Predicted effects of nanobody changes on binding to an exodeoxyribonuclease VII small subunit

The target is the exodeoxyribonuclease VII small subunit from Allobaculum.

Target sequence: MVQKTTAIPAPLDAQGQPMSFQKAMKRLEEIVNQLNDPNLDLETALVLYKEGLQISQFCSQQLDQFQMEMNQLSAQANRGDVHEA

Starting nanobody binder, numbered sequentially along its chain: EVQLQASGGGLVQAGGSLRLSCAASRSISGFYFMGWYRQAPGKQRELVASIYIGSPIYYPDSVKGRFAISRDNAENTVYLQMNSLKPEDTAVYYCNTVDVSFRDFWGQGTQVTVSS

The predicted pose of the binder on its target:
């Protein structure tokens, strides 16, 4: 399976609107809580699990972008003092 | 590719009922979002019902208590039961689904006309 490096789109909320990073993190928490419910039926669990994987990838992408932006700001503040061998 | 076919629209008297159907060309068990939207002439498209897996079903106040969304995974169909119809419900109704890879699919519209 070949995984593309293209940007992962924001997931939709229940009102059909793209989620912010904060809403996506909250949804991921809700999915994890529901997956811990022993009464959850299998079909619902599989959809929640797959949605959770996609949301996790979206959130990881957002964090990577934050890290790159923070590194750039740190390099600017240090006038190119950033060490990268 | 997923094809969505919306049907069940028509002309109905105020106070009447209609049931819209949205048949999918493949299994809907892999979609986390299924919704019905409507668009009246000169107005923006608005969501009138949605199923978001693991969350309560959503309705805006304008249709809450009158509209009911449901799905039948065995028939790959999403329904919208519309009761106590009002002239302001007159619009083209569209179904939409989003799979767990966040790809969204839209059906052709079906016209609903509610006469006074």
């Amino acid at each position: 399976m070949v995984q593309k490096t293209t940007a992962i789109p924001a997931p939709l909320d229940a009102q059909g609107q793209p989620m912010s990073f904060q809403k996506a993190m909250k949804r991921l928490e809700e999915i994890v809580n529901q997956l811990n419910d022993p009464n959850l039926d299998l079909e619902t669990a599989l959809v929640l699990y797959k949605e959770g994987l996609q949301i996790s990838q979206f959130c990881s992408q957002q964090l990577d972008q934050f890290q790159m932006e923070m590194n750039q700001l740190s390099a600017q503040a240090n006038r190119g003092d950033v060490h990268e061998a | 590719e997923v094809q969505l076919q919306a049907s069940g629209g028509g002309l109905v008297q105020a106070g009447g009922s209609l049931r819209l159907s949205c048949a999918a060309s493949r299994s809907i068990s892999g979609f986390y979002f299924m919704g019905w939207y409507r668009q009246a002439p000169g107005k923006q498209r608005e969501l009138v019902a949605s199923i978001y897996i693991g969350s309560p079903i959503y309705y805006p106040d304008s249709v809450k208590g009158r509209f009911a969304i449901s799905r039948d995974n065995a028939e790959n169909t999403v329904y919208l039961q519309m009761n106590s119809l009002k002239p302001e419900d007159t619009a083209v109704y569209y179904c939409n689904t989003v799979d767990v890879s966040f790809r969204d699919f839209w059906g052709q519209g079906t016209q609903v006309t509610v006469s006074s």

All structures and effects come from comparing computer-modelled complexes, not from measurement.

For p.Phe33Val with p.Gly54Glu, the predicted binding outcome against the starting design is a loss. Binder Phe33 in CDR1 lies against target Ala14 and Gly16, and the backbone of Gly54 in CDR2 hydrogen-bonds to target Gln34. The mutant cannot be placed reliably. Valine may cover too little of the target loop, or glutamate may crowd the helix.

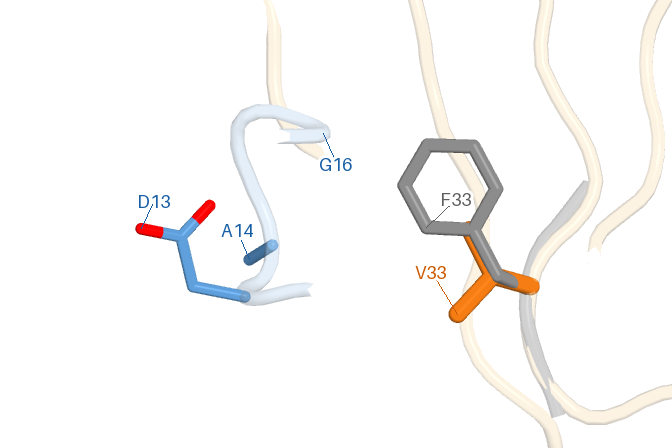
Overlay of p.Phe33Val on the earlier pose, with the old side chain gray, the new one orange and target Asp13, Ala14 and Gly16 blue. These views use one predicted model apiece and draw its polar contacts as dashes; the discussion ignores those that don't recur across predictions.

With p.Phe33Met, p.Ser50Ile and p.Ser101Tyr, binding is expected to decrease relative to the running best, still the starting design. Binder Ser50 hydrogen-bonds to the target Ala14 backbone, which an isoleucine side chain cannot do, while Ser101 only grazes target Gln54. The mutant's position is uncertain, leaving the cause open.

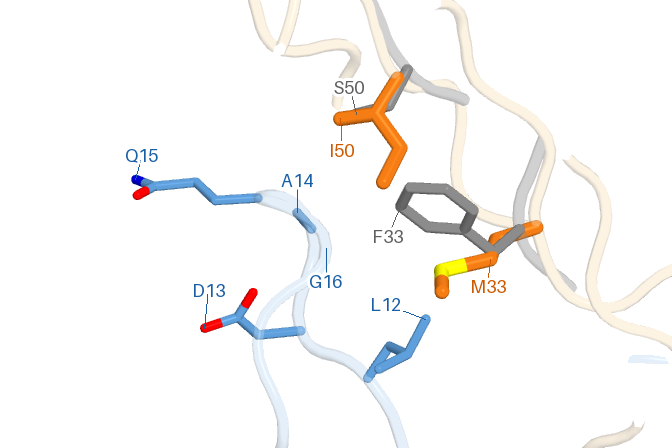
Overlay of p.Phe33Met and p.Ser50Ile on the earlier pose, near target Leu12 to Gly16.

Carrying p.Ser50Arg, p.Tyr52Val and p.Phe102Leu, the binder is predicted to underperform the running best. Binder Tyr52 hydrogen-bonds to target Arg27, Glu51 and the Leu12 backbone, and Phe102 in CDR3 rests on target Pro9, Pro11 and Gln54. No dependable complex emerges, plausibly because both rings go and a bulky arginine replaces serine.

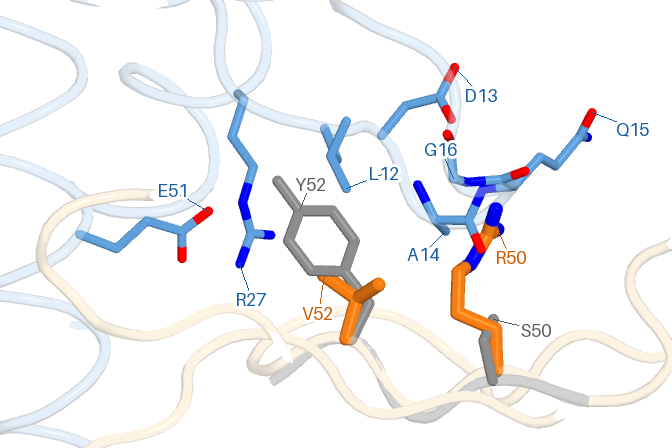
Overlay of p.Tyr52Val and p.Ser50Arg on the earlier pose, near target Leu12, Ala14, Arg27 and Glu51.

After p.Phe33Ile and p.Ser50Ala, modelled binding deteriorates. The mutant has no settled placement. It lacks both the ring beside target Gly16 and the hydroxyl that reaches the target Ala14 backbone, and either could matter.

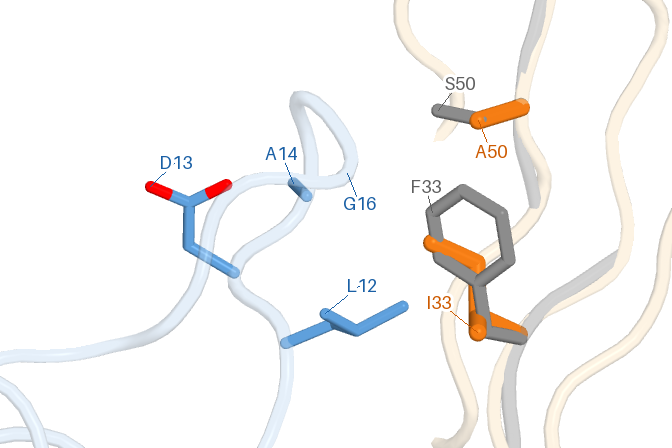
Overlay of p.Phe33Ile and p.Ser50Ala on the earlier pose, near target Leu12, Ala14 and Gly16.

Together, p.Tyr52Arg, p.Ile53Leu and p.Asp104Ser appear to improve predicted binding, and all are carried forward. Binder Arg52 keeps the hydrogen bond to target Leu12 and forms a salt bridge with target Glu51, although it sits near the like-charged target Arg27. Leu53 preserves isoleucine's contacts with target Arg27, Val47 and Leu48, and position 104 stays off the interface. Binder Phe33 and Phe102 gain nonpolar contacts, while Gly54 and Ser55 lose hydrogen bonds. The salt bridge may help, but its contribution is not isolated.

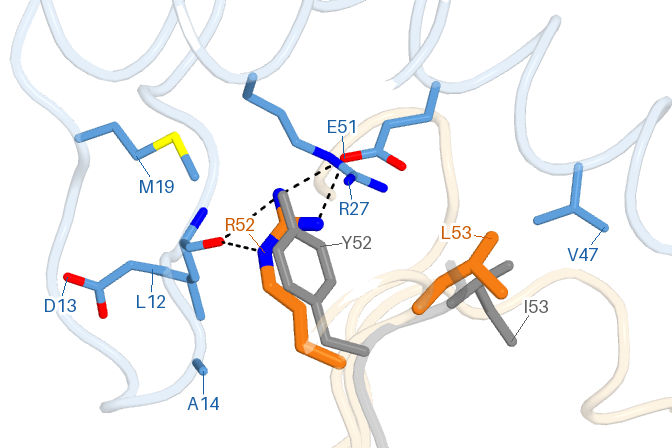
Close-up of p.Tyr52Arg and p.Ile53Leu with target Leu12, Arg27, Val47 and Glu51.

The mutant with p.Arg52Phe, p.Gly54Ala and p.Phe102His is dropped, with far worse predicted binding. Its placement is unreliable. Phenylalanine cannot reproduce arginine's polar bonds, histidine offers target Pro9, Pro11 and Ile55 a more polar ring, and alanine may constrain CDR2.

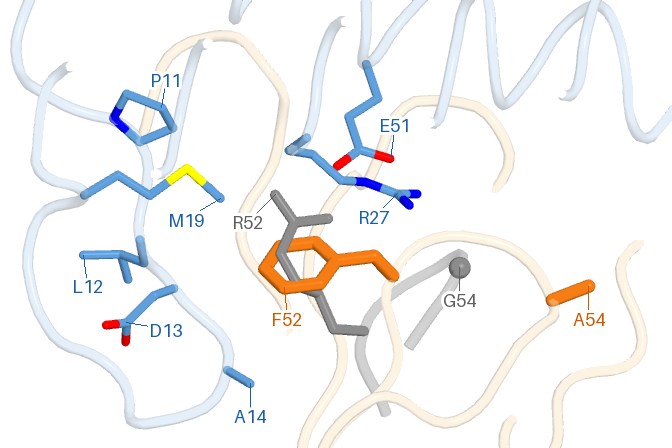
Close-up of p.Arg52Phe and p.Gly54Ala with target Leu12, Arg27 and Glu51.

For p.Val98Asp with p.Phe102Met, the computed outcome is a large loss against the running best. Binder Val98 only brushes target Leu12, but aspartate would put a charge beside that hydrophobic residue. Methionine removes the flat ring facing the target prolines. Either could explain why no credible complex forms in the model.

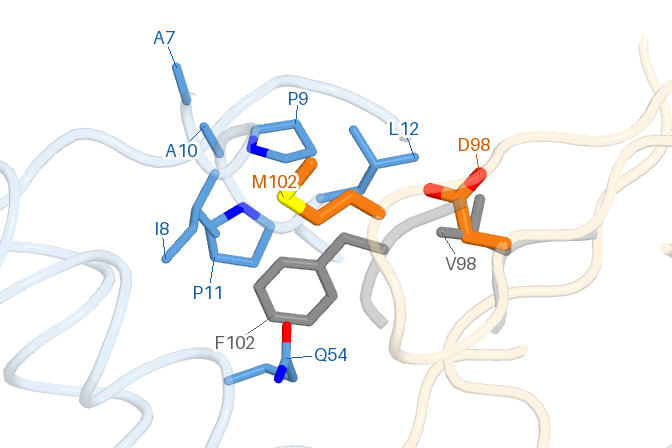
Overlay of p.Phe102Met and p.Val98Asp on the earlier pose, near target Pro9, Pro11, Leu12 and Gln54.

With p.Ser29Ala, p.Phe33Tyr and p.Ser101Gln, binding is expected to stay about level, and the changes are not retained. Binder Ala29 remains peripheral, Tyr33 matches phenylalanine's contacts with target Leu12 and Gly16, and Gln101 meets target Gln54 more fully. Binder Gly54 and Ser55 regain their hydrogen bonds, but the Arg52 salt bridge disappears, so the effects may cancel.

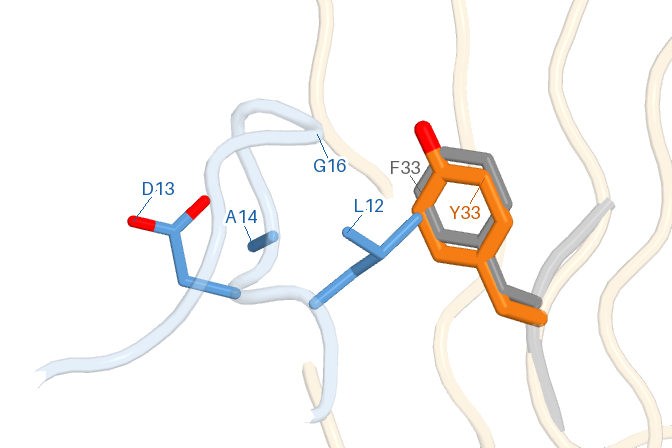
Close-up of p.Phe33Tyr with target Leu12, Asp13, Ala14 and Gly16.

Carrying p.Arg52Gly and p.Ser101Asp, the binder is predicted to fall far short of the running best. The model finds no trustworthy arrangement. Glycine probably leaves a gap between target Leu12, Arg27 and Glu51, and aspartate adds a charge near target Gln54.

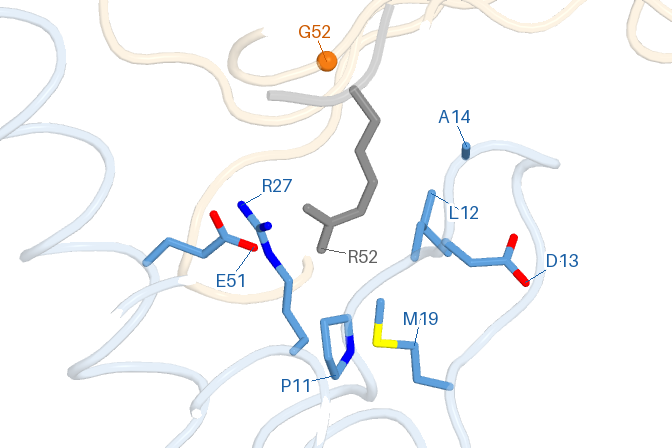
Overlay of p.Arg52Gly on the earlier pose, near target Leu12, Arg27 and Glu51.

After p.Phe31Leu and p.Ser101Gln, modelled binding improves, and this mutant becomes the running best. Binder Leu31 lightly meets target Val47, where phenylalanine had no consistent contact. Gln101 hydrogen-bonds to target Gln54 through its own backbone, which suggests a shift in CDR3 more than a specific side-chain pairing.

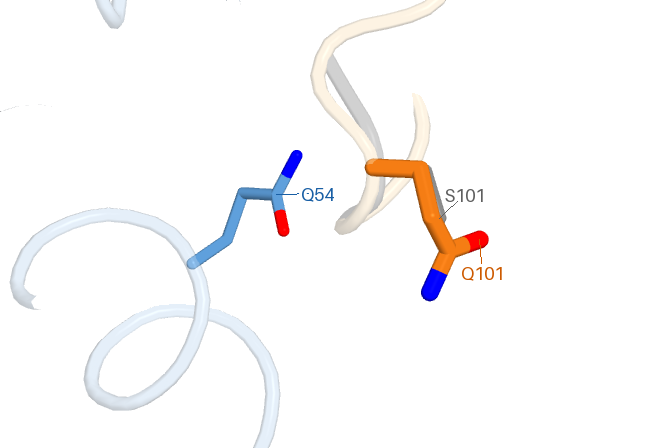
Close-up of p.Ser101Gln with target Gln54.

Together, p.Arg52Tyr, p.Gly54Leu and p.Tyr58Ser appear to impair predicted binding severely. The complex is poorly defined. Since tyrosine occupied position 52 at the start, suspicion falls more on leucine crowding target Arg27 and Gln34, or on losing the Tyr58 ring against target Ala14 and Gln15.

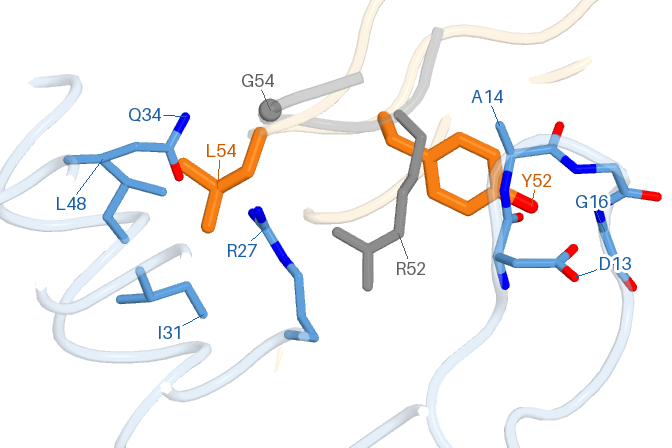
Overlay of p.Arg52Tyr and p.Gly54Leu on the earlier pose, near target Ala14, Arg27, Ile31 and Gln34.

The mutant with p.Ser29Lys, p.Arg52Asn and p.Gln101His is set aside, with much weaker predicted binding. It has no reliable placement. Short, polar asparagine may fill arginine's space poorly, though the changes beside target Glu43 and Gln54 could also contribute.

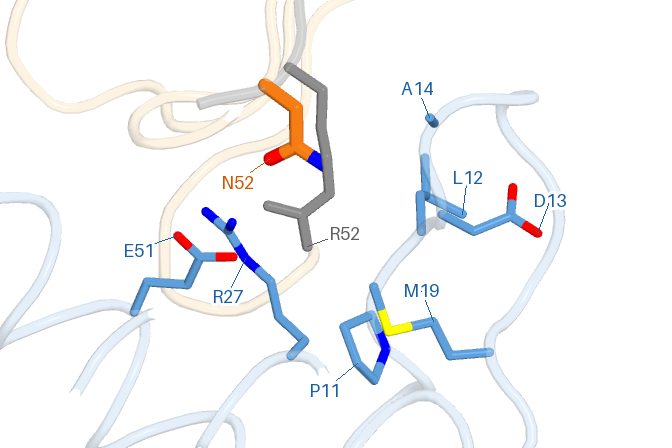
Close-up of p.Arg52Asn with target Leu12, Arg27 and Glu51.

For p.Ser29Ala with p.Phe33Tyr, the predicted outcome is a large loss. Binder Ser29 only skims target Glu43 and Val47, and tyrosine keeps a ring for target Leu12 and Gly16, yet the mutant cannot be positioned with confidence. It differs from the earlier neutral mutant only by having Leu31, and the contacts do not explain the result.

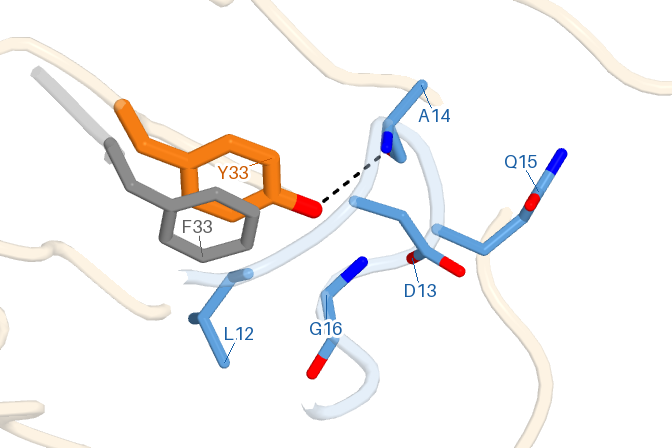
Close-up of p.Phe33Tyr with target Leu12 to Gly16.

With p.Gly30Ala, p.Ser50Pro and p.Phe102Glu, binding is expected to decrease sharply. No clear complex is obtained. Binder Gly30 is marginal to the interface, but proline removes the hydroxyl bonded to target Ala14 and may distort the strand. Glutamate would bring a negative charge to the target prolines and the acidic target Glu51.

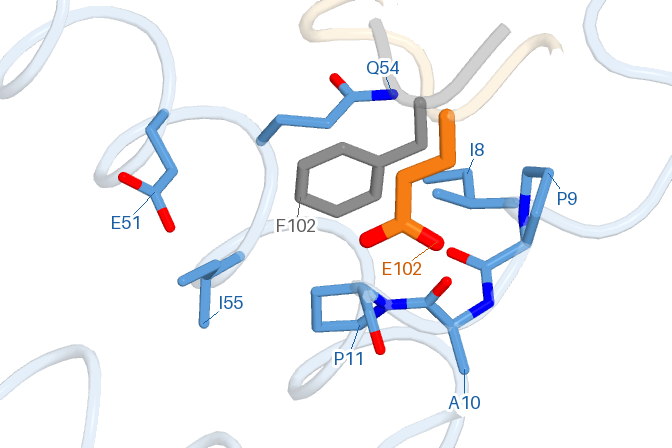
Overlay of p.Phe102Glu on the earlier pose, near target Pro9, Pro11, Glu51 and Ile55.

Carrying p.Gly30Glu, p.Phe33Tyr and p.Val98Ala, the binder is predicted to outperform the running best and replaces it. The changed positions keep their contacts: Glu30 grazes target Val47, Tyr33 covers target Leu12 and Gly16, and Ala98 brushes target Leu12. Binder Gly54 recovers its hydrogen bond to target Gln34, so the benefit may be indirect. Tyr33 has now accompanied neutral, worse and better outcomes, suggesting that context matters.

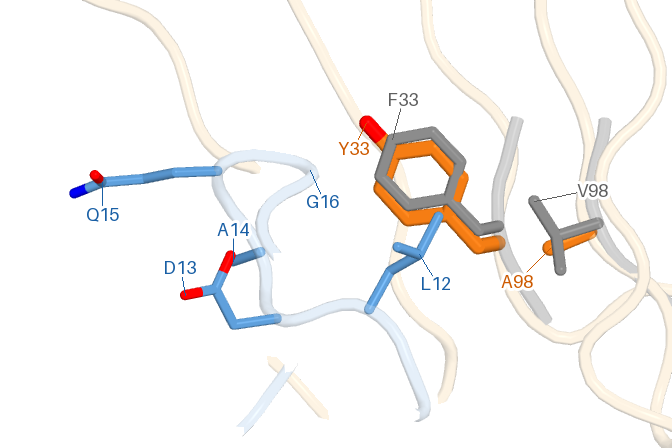
Close-up of p.Phe33Tyr and p.Val98Ala with target Leu12, Ala14 and Gly16.

After p.Met34Leu and p.Arg52Leu, modelled binding improves, and both changes are kept. Binder position 34 stays off the interface. Leu52 gives up the hydrogen bond to target Leu12 but lies against target Asp13, Ala14 and Arg27. Removing the repulsion with Arg27 while still filling the space may help. Binder Ser29 gains a hydrogen bond to target Glu43 and Val100 reaches target Glu51, while Gln101 loses its backbone bond.

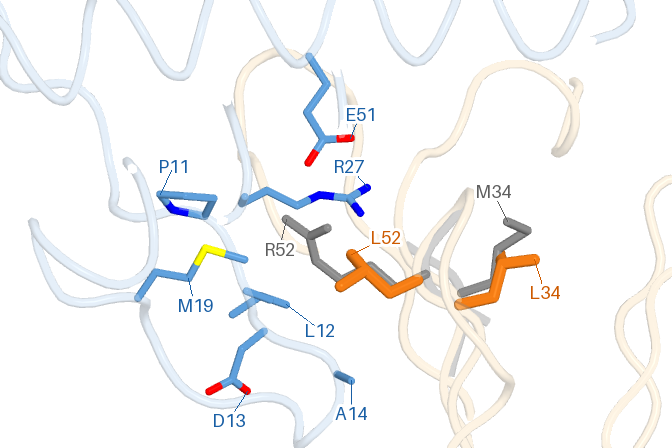
Close-up of p.Arg52Leu and p.Met34Leu with target Asp13, Ala14, Arg27 and Glu51.

Together, p.Gln101Arg and p.Phe102Tyr appear to weaken predicted binding greatly. The mutant's placement is doubtful. Binder Phe102 nestles among target Pro9, Ala10, Pro11, Glu51, Gln54 and Ile55, where an added hydroxyl may not fit, although the charged Arg101 near target Pro9 and Gln54 could also be responsible.

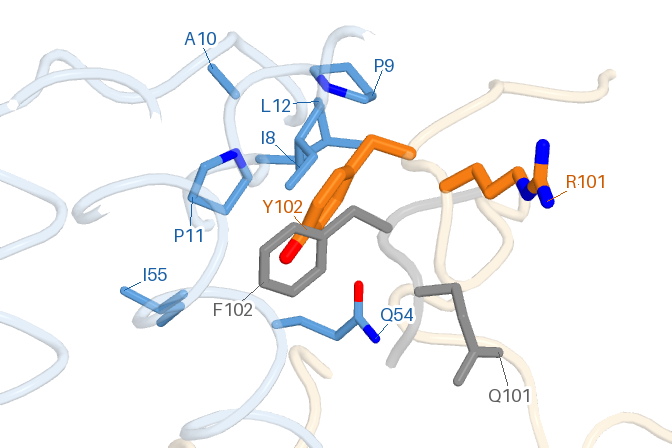
Overlay of p.Phe102Tyr and p.Gln101Arg on the earlier pose, near target Pro9, Pro11, Gln54 and Ile55.

The best design overall is the mutant that added p.Met34Leu and p.Arg52Leu. It also carries p.Gly30Glu, p.Phe31Leu, p.Phe33Tyr, p.Ile53Leu, p.Val98Ala, p.Ser101Gln and p.Asp104Ser. Its interface is confidently modelled, and its predicted binding is far better than at the start.

Final sequence: EVQLQASGGGLVQAGGSLRLSCAASRSISELYYLGWYRQAPGKQRELVASILLGSPIYYPDSVKGRFAISRDNAENTVYLQMNSLKPEDTAVYYCNTADVQFRSFWGQGTQVTVSS

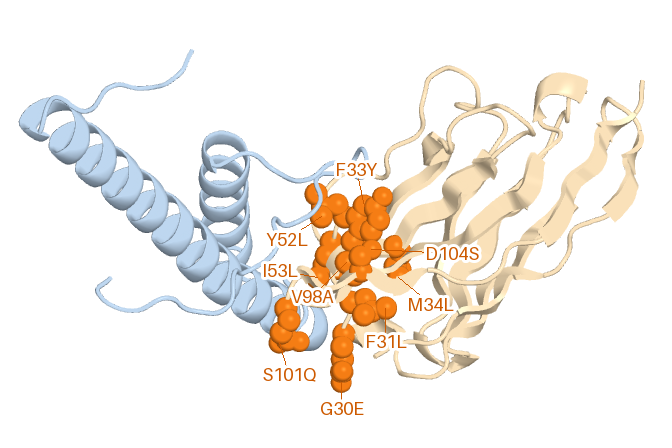
The final complex, with the target pale blue, the binder pale orange and side chains that differ from the start as orange spheres.

The predictions favor a binder that grips both the target's Pro9 to Gly16 loop and the neighboring helices. Along the loop, they favor phenylalanine at binder position 102 against the prolines, aromatic rings at 33 and 58, and Tyr32 and Ser50 hydrogen-bonded to the target backbone. Toward the helices, they favor leucine at 52 beside target Arg27, although tyrosine and arginine also fit, and a branched hydrophobic residue at 53 against target Val47 and Leu48. Binder Ser29, Gly54 and Ser55 supply hydrogen bonds to target Glu43, Gln34 and Arg27, respectively, and Val100 lies against target Lys50 and Glu51.

The predictions disfavor replacing binder Ser50, Gly54 or Phe102, losing the ring at 33, or putting glycine, valine, asparagine or phenylalanine at 52. Every mutant combines several changes, so these preferences are inferences and not isolated effects.